The target is a glutaredoxin domain-containing protein from Parapedobacter, possibly a single domain of it. The site is a mostly helical surface, with a charged stretch beside a small nonpolar patch.

Target sequence: MTRIIKFEKNDCAPCNQVSEFLDRRGISYEKVNPFDKPELAIQYKVRTVPTVIVLNQDQETQRIIGFKPEELSALTM

Starting antibody Fv: VH: QVQLQESGPGLVKPSQTLSLTCSFSGFSVGSSSFAGGWIRQPSGKGLEWLAHIDSRGKTFYNPSLKSRLTISKDTSKNQVSLKITSVTAADTAVYFCAHLAEGQLYFDYWGQGTLVTVSS VL: DIQMTQSTSSLSASVGDRVTITCRASQSISKFLNWYQQKPGKAVKLLIYYASSLQSGVPSRFSGSGSGTDYTLTISSLQQEDFATYFCQQDLSSPLTFGQGTKLEIK

Computed backbone of the complex, before any changes:
Amino acid sequence: MTRIIKFEKNDCAPCNQVSEFLDRRGISYEKVNPFDKPELAIQYKVRTVPTVIVLNQDQETQRIIGFKPEELSALTM
Amino acid sequence: QVQLQESGPGLVKPSQTLSLTCSFSGFSVGSSSFAGGWIRQPSGKGLEWLAHIDSRGKTFYNPSLKSRLTISKDTSKNQVSLKITSVTAADTAVYFCAHLAEGQLYFDYWGQGTLVTVSS
Amino acid sequence: DIQMTQSTSSLSASVGDRVTITCRASQSISKFLNWYQQKPGKAVKLLIYYASSLQSGVPSRFSGSGSGTDYTLTISSLQQEDFATYFCQQDLSSPLTFGQGTKLEIK
Repeated sequence: MTRIIKFEKNDCAPCNQVSEFLDRRGISYEKVNPFDKPELAIQYKVRTVPTVIVLNQDQETQRIIGFKPEELSALTM
Repeated sequence: QVQLQESGPGLVKPSQTLSLTCSFSGFSVGSSSFAGGWIRQPSGKGLEWLAHIDSRGKTFYNPSLKSRLTISKDTSKNQVSLKITSVTAADTAVYFCAHLAEGQLYFDYWGQGTLVTVSS
Repeated sequence: DIQMTQSTSSLSASVGDRVTITCRASQSISKFLNWYQQKPGKAVKLLIYYASSLQSGVPSRFSGSGSGTDYTLTISSLQQEDFATYFCQQDLSSPLTFGQGTKLEIK
């Protein structure tokens, strides 16, 4: 089972670019603001936004830092 | 076999609303992976994306025409429809419906197109 | 908006020729580039997606390449049935946009 977590903040242009990329393709993801949930940012060792974490069977298989369309294309499968 | 068939009025007068319907067979419009849309081609010219709708019912429109376009789907009839308001001669074109590949924004199956002429 | 330019509107070639059709984007599209074939009186057919991936059922003489802003479609040995108009299309961002087309004519 694939779970996608997108770490983001308000007023973040590259965060919006990632959201638009995923939303237009119908890809579901969880939005996490590290200010609101610092424990998740610590758990996943997230230092910057946007950061997309992909979990397969609860195991991290991909990490995408920033708006990187070629890396994000793997999620469109 | 996935097949798409456009249906439209053939002739529409200026200022009226153009209504188009695309019937899908071999694929359910109600599927969680469904996405479908419309592309048009004026005579002897290129292709212009108009709109698409996904399985969530979310709609996406070409900004250049957004105020005049409405796309919808009817899962019970297995159809996708497009309306274009306030048509002019510039809306004369062949209209194609097409299926979007799952999770993608490219068009893997197309109908054969239906000609719509806007004329008095 | 990302503009797609096919600088050649018409191209003449003979059966057996190697044909290359080019497409340029107004900004990098990160290989989010697709190719379509349109024959008179027929539905449009997807050939290539994601710059270089061949769609199922498309003959292997078709191939795609490119990155950034510059992309090409190649037909390695032109067949009679390849007489058509070819369009590129970007799908990185909205609006989805097409090139103006390149008509491939048989000499």

H: and L: mark the binder's heavy and light chains, each numbered sequentially, and unprefixed residues belong to the target. The charged stretch includes Asp23, Arg24 and Arg25, while Phe21 and Pro69 form the patch. All structures and binding effects here are computed predictions, with no experiment behind them. Each mutant is compared with the parent sequence, the best design up to that point.

## Mutant 1

H:D54N + L:F32E replaces an aspartate with no steady contact and a ring lying against Phe21, Pro69 and Ser73. With these replacements, the binder is predicted to grip far worse. No reliable pose emerges, though putting a carboxylate on a nonpolar patch is plausibly costly.

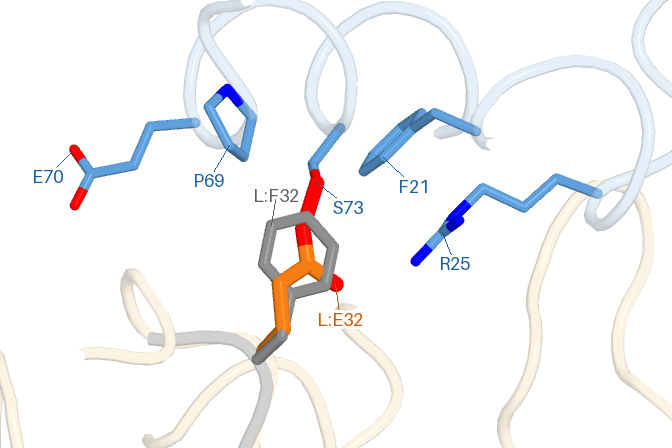
L:F32E near Phe21, Pro69 and Ser73, with the old side chain gray, the new one orange and target residues blue. Here and below, any dashes link polar atoms that lie close in one sampled model; a bond that most other predictions lack is treated as absent in the text.

## Mutant 2

In H:Q104S + L:S30Y, the original glutamine hydrogen-bonds to Thr76 and the serine touches Pro69. This variant is expected to bind about as tightly as the parent sequence, which stays. The tyrosine still meets Pro69, while the Thr76 bonds disappear, so they may be dispensable or compensated.

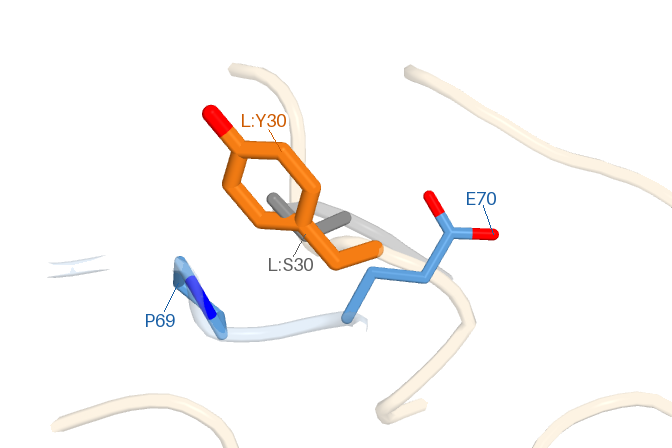
L:S30Y beside Pro69 and Glu70.

## Mutant 3

H:D54N + H:E102R + L:F32N changes the unengaged aspartate, a glutamate grazing Thr76 and the ring on the patch. Predicted binding falls sharply. There is no trustworthy pose to inspect, but losing the ring is again a suspect.

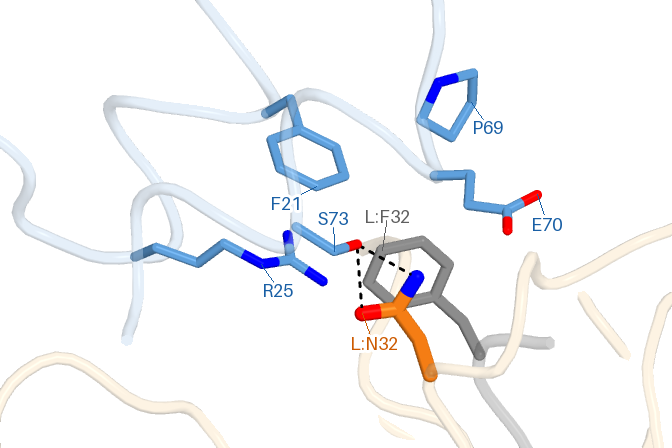
L:F32N near Phe21, Pro69 and Ser73.

## Mutant 4

H:D54Q + H:T59A alters two CDR-H2 residues, neither in steady contact. The computed effect is favorable, and this becomes the parent sequence. H:Gln54 bonds to the Arg24 backbone and meets Gly26, probably thanks to its extra reach, while H:Ala59 stays unengaged. Nearby, H:His52 gains a bond to the same backbone and H:Lys58 a salt bridge to Asp23, although H:Arg56 releases Asp23.

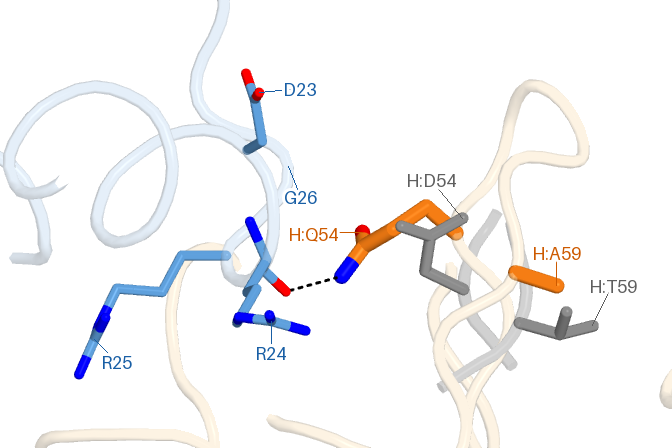
H:D54Q + H:T59A with Asp23, Arg24 and Gly26.

## Mutant 5

H:Q54D + H:K58R + L:F32N replaces that backbone-binding glutamine, the lysine paired with Asp23 and the ring over Phe21. The modelled grip is far worse. No dependable pose results, so contacts cannot apportion the damage.

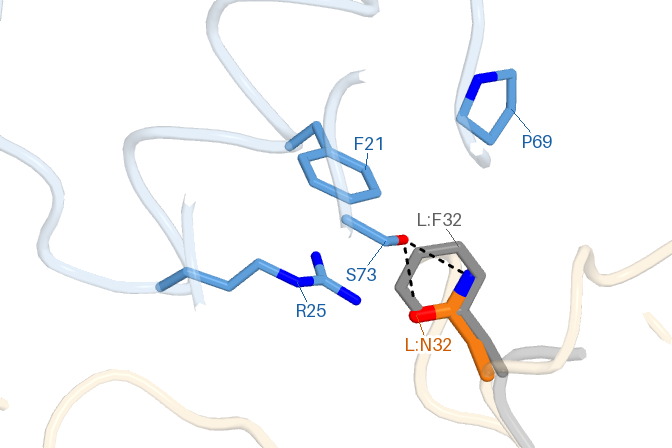
L:F32N with Phe21, Arg25, Pro69 and Ser73.

## Mutant 6

H:G103A + H:L105D + L:Y50Q changes a glycine skimming the target, a leucine against Arg24 and Arg25, and a tyrosine on Ser73 and Met77. This variant is expected to bind much less tightly. H:Asp105 forms salt bridges with both arginines, but L:Gln50 loses contact. The new charge pairs apparently cannot cover the cost of the combined changes.

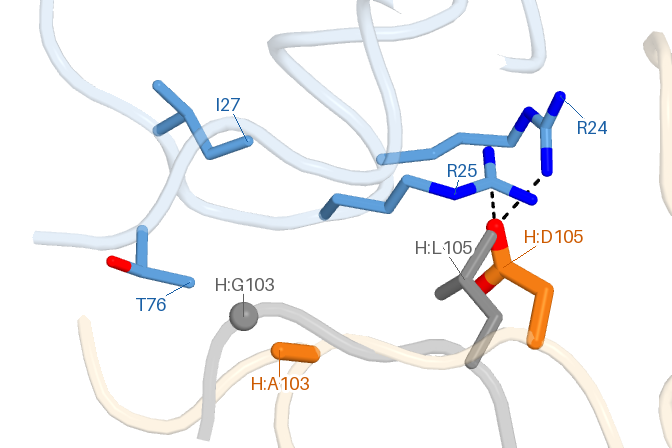
H:L105D + H:G103A near Arg24, Arg25 and Thr76.

## Mutant 7

H:S32D + H:E102R + H:L105S replaces a serine without steady contact, the glutamate grazing Thr76 and the leucine against both arginines. The variant shows improved predicted binding, and all three replacements are carried forward. H:Ser105 hydrogen-bonds to Arg24, H:Gln54 adds a bond to the Asp23 backbone, and the other two new residues make little or no contact. A small hydroxyl may suit Arg24, although its contribution is not isolated.

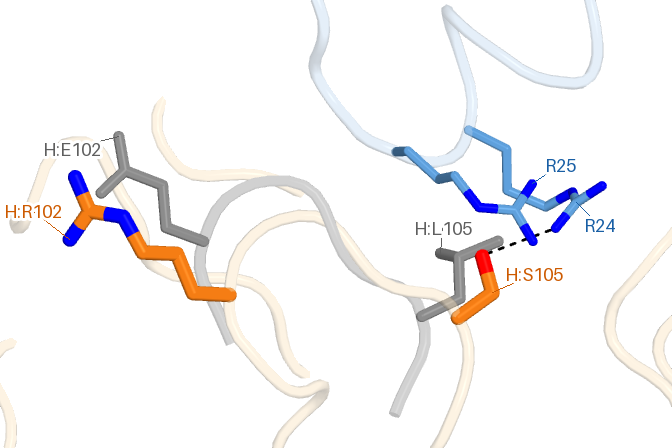
H:L105S + H:E102R with Arg24 and Arg25.

## Mutant 8

H:Q54L + H:S105L + L:F32V exchanges two hydrogen-bonding partners of Arg24 and the ring on the patch. The predicted effect is unfavorable. Both leucines touch the target, but their side chains cannot hydrogen-bond, and the valine reaches only Pro69. Either loss could contribute.

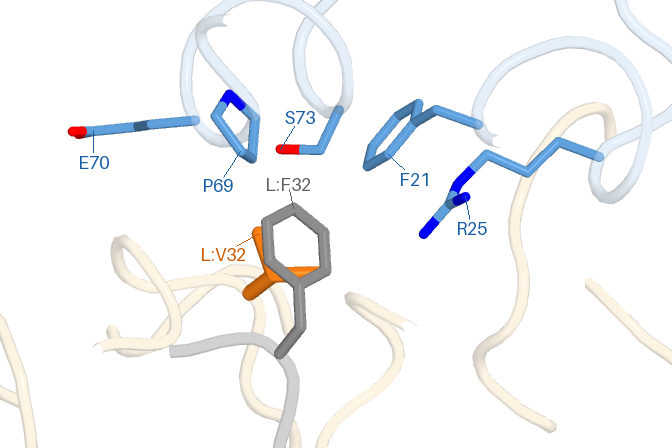
L:F32V near Phe21, Pro69 and Ser73.

## Mutant 9

H:Q54T + H:F60D + L:L96D changes the backbone-binding glutamine, a ring against Asp23 and Arg24, and a leucine against Arg24. With these, the binder is predicted to grip worse. Both aspartates pair with Arg24, yet its bonds to H:Ser105 and the light-chain backbone vanish, and the threonine hardly reaches. Arg24 seems to need a fitted surrounding more than extra negative charge.

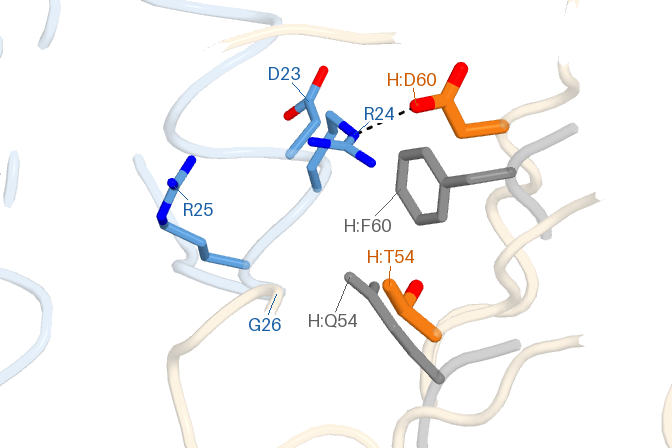
H:Q54T + H:F60D beside Asp23 and Arg24.

## Mutant 10

H:G103A + L:D91S replaces the glycine skimming Arg25 and Thr76 and an aspartate salt-bridged to Arg25. Binding is expected to be much weaker than for the parent sequence. L:Ser91 keeps the backbone bonds to both arginines but loses the bridge. That is a likely cause, though the alanine could also disturb CDR-H3.

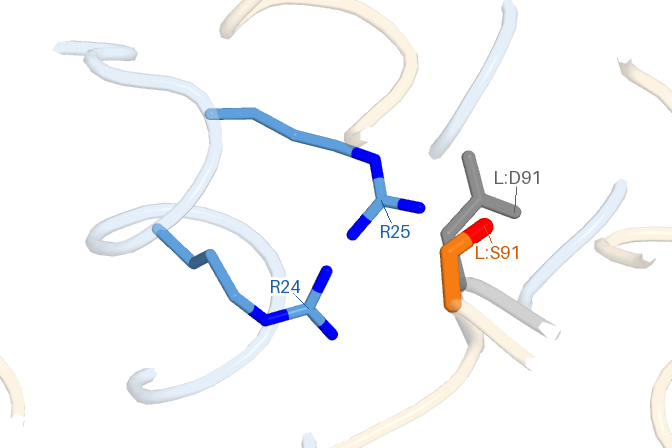
L:D91S beside Arg24 and Arg25.

## Mutant 11

H:H52W + H:Q54Y enlarges a histidine resting on Arg24 and the glutamine bonded to the Asp23 and Arg24 backbone. The variant shows greatly reduced computed binding. Both new rings contact Arg24, but Asp23 loses its backbone bond and its bridge to H:Lys58, perhaps through crowding.

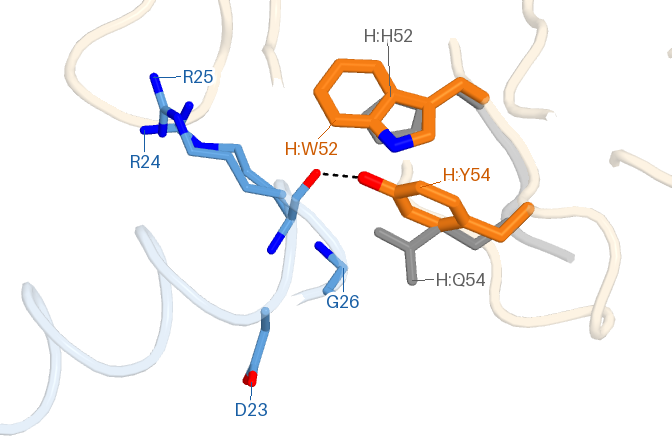
H:Q54Y + H:H52W with Asp23, Arg24 and Gly26.

## Mutant 12

L:S93R replaces a serine only brushing Glu20 and Arg24. The predicted effect is neutral, and the parent sequence stays. The arginine skims Gln17, Glu20 and Arg24 without forming a salt bridge, so its charge probably adds little.

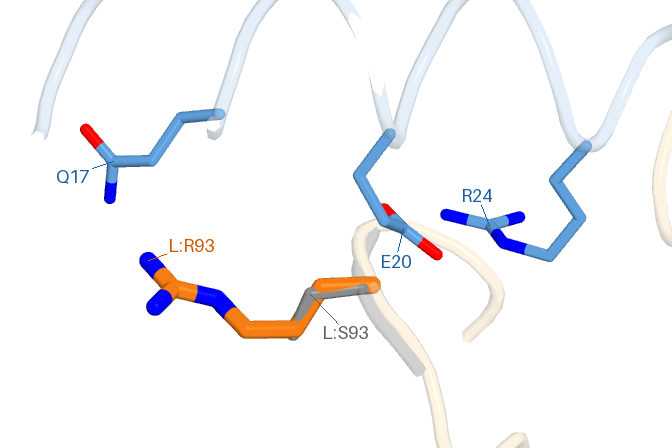
L:S93R near Gln17, Glu20 and Arg24.

## Mutant 13

H:Q54Y + H:F60W + L:L96F enlarges three residues contacting Arg24. With these, the modelled grip is worse. The pose shifts and all three rings meet Glu20, suggesting that the original arrangement cannot accommodate so much bulk.

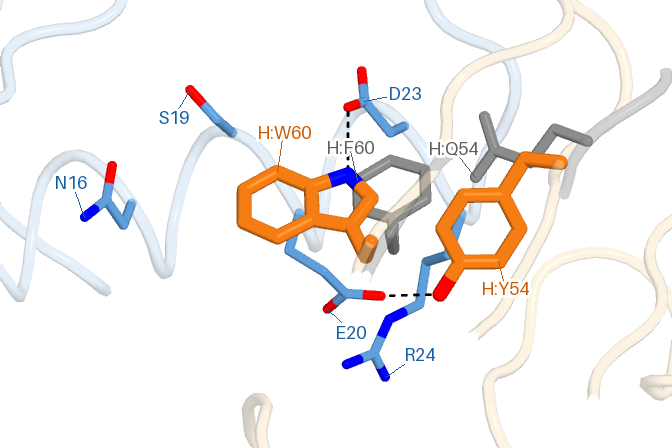
H:Q54Y + H:F60W near Glu20, Asp23 and Arg24, with the old binder overlaid on the new pose.

## Mutant 14

H:Q54G + H:F60H + H:G103P changes two partners of Asp23 and Arg24, plus the glycine near Thr76. This variant is expected to bind less tightly. In a shifted pose, the histidine bonds to Asp23 and the proline meets Thr76, but H:Gly54 holds nothing. H:Lys58 loses its bridge and approaches Lys31, which probably repels it.

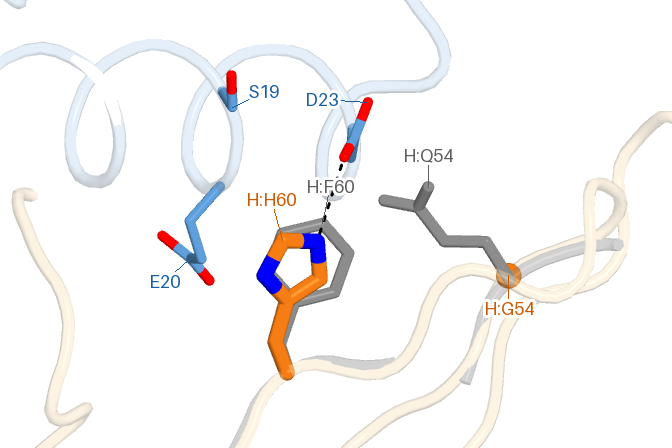
H:F60H + H:Q54G near Ser19, Glu20 and Asp23, with the old binder overlaid on the new pose.

## Mutant 15

L:S93Y replaces the serine brushing Glu20 and Arg24. The variant shows improved predicted binding and becomes the parent sequence. The tyrosine lies against Phe67, and backbone bonds from H:His52 to Arg24 and H:Gln104 to Thr76 return. Since arginine here was neutral, aromatic packing is a likelier explanation than size alone.

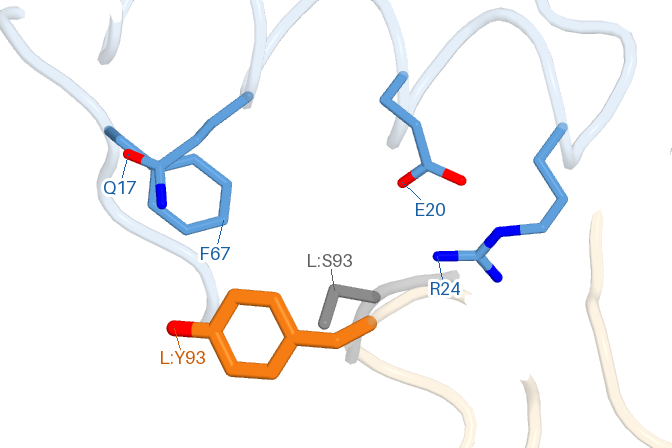
L:S93Y with Glu20, Arg24 and Phe67.

## Mutant 16

H:K58L + H:S105A + L:F32Q replaces the lysine paired with Asp23, the serine bonded to Arg24 and the ring on the patch. The computed effect is strongly unfavorable. The leucine disengages, the alanine merely rests against the arginines, and the glutamine holds only Ser73. Weakening both halves of the site probably compounds the cost.

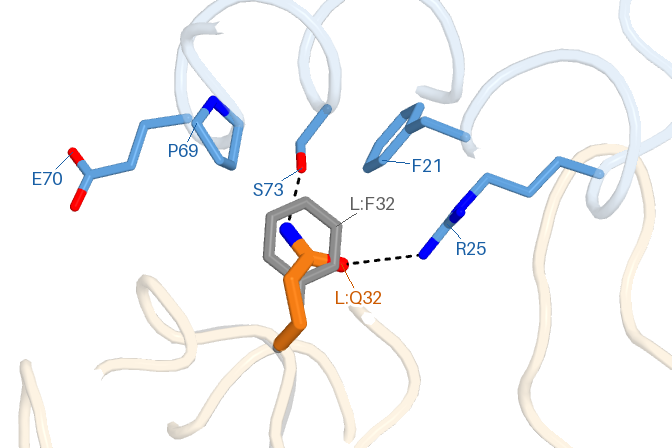
L:F32Q near Phe21, Pro69 and Ser73.

## Mutant 17

H:Q54N + H:Q104S + L:L96R changes the glutamine holding Asp23 and Arg24, the glutamine holding Thr76 and the leucine against Arg24. With these, the binder is predicted to grip far worse. Both shorter side chains lose their bonds, and L:Arg96 puts a positive charge beside Arg24, presumably adding repulsion.

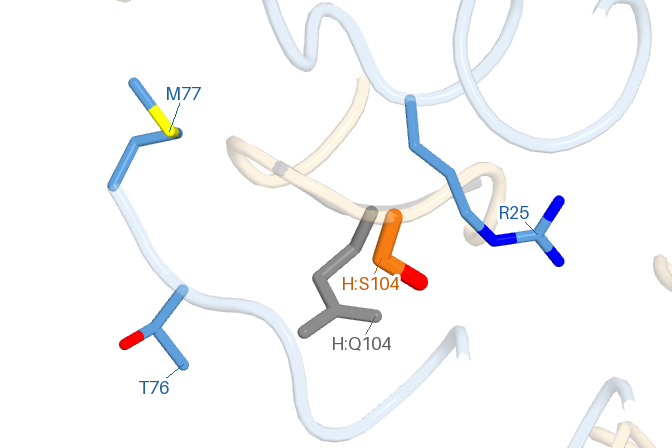
H:Q104S near Arg25, Thr76 and Met77.

## Mutant 18

L:F32L + L:L92P + L:S94G replaces two residues covering Phe21 and Pro69 and a serine grazing Glu20 and Arg24. Binding is expected to be weaker than for the parent sequence. L:Leu32 keeps the ring's partners and the glycine remains peripheral, but the proline leaves Phe21 and L:Tyr50 loses its Ser73 bond. Thinner coverage of the patch may be responsible.

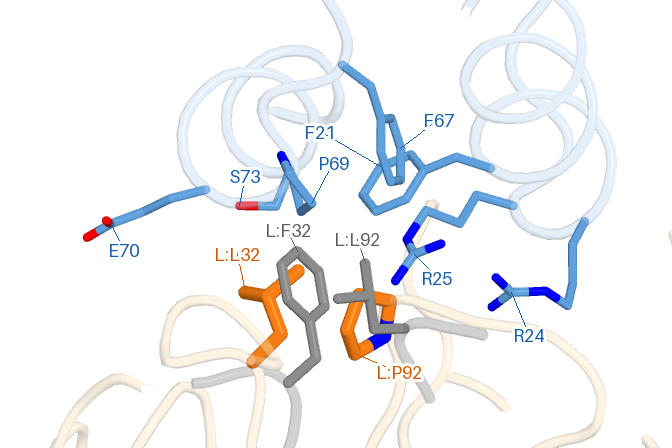
L:L92P + L:F32L with Phe21, Arg24, Pro69 and Ser73.

## What the target wants

The best design is mutant 15, predicted to bind far better than the start. It carries H:S32D + H:D54Q + H:T59A + H:E102R + H:L105S + L:S93Y.

Final sequence: VH: QVQLQESGPGLVKPSQTLSLTCSFSGFSVGSDSFAGGWIRQPSGKGLEWLAHIQSRGKAFYNPSLKSRLTISKDTSKNQVSLKITSVTAADTAVYFCAHLARGQSYFDYWGQGTLVTVSS VL: DIQMTQSTSSLSASVGDRVTITCRASQSISKFLNWYQQKPGKAVKLLIYYASSLQSGVPSRFSGSGSGTDYTLTISSLQQEDFATYFCQQDLYSPLTFGQGTKLEIK

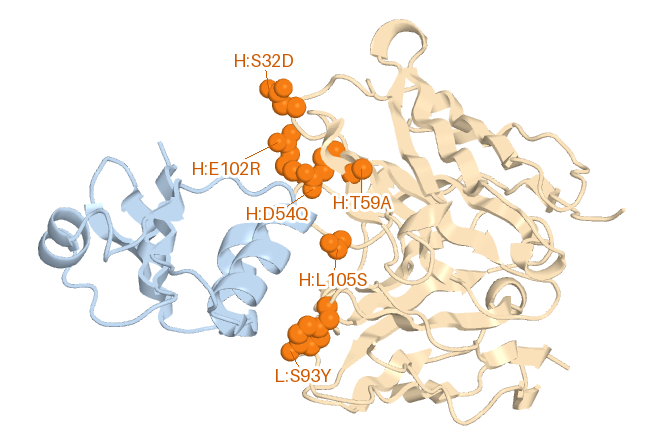
The final complex, with the target pale blue, the binder pale orange and side chains that differ from the start as orange spheres.

Along the charged stretch, the predictions favor well-placed hydrogen bonds and specific charge pairs. H:Gln54 reaches the target backbone, the small H:Ser105 bonds to Arg24, H:Lys58 pairs with Asp23, and L:Asp91 pairs with Arg25. H:His52, H:Phe60 and L:Leu96 supply the packing around Arg24.

On the nonpolar side, they favor rings and hydrophobic side chains: L:Phe32 and L:Leu92 over Phe21 and Pro69, L:Tyr50 on Ser73 and Met77, and L:Tyr93 on Phe67. Only the benefit of L:Tyr93 is isolated by a single replacement, and the other preferences are inferred from combinations.

The predictions argue against polar residues in place of L:Phe32, bulkier rings or added charges around Arg24, and giving up either salt bridge. H:Gly103 is probably best left alone too, since every mutant that replaces it is predicted to bind worse.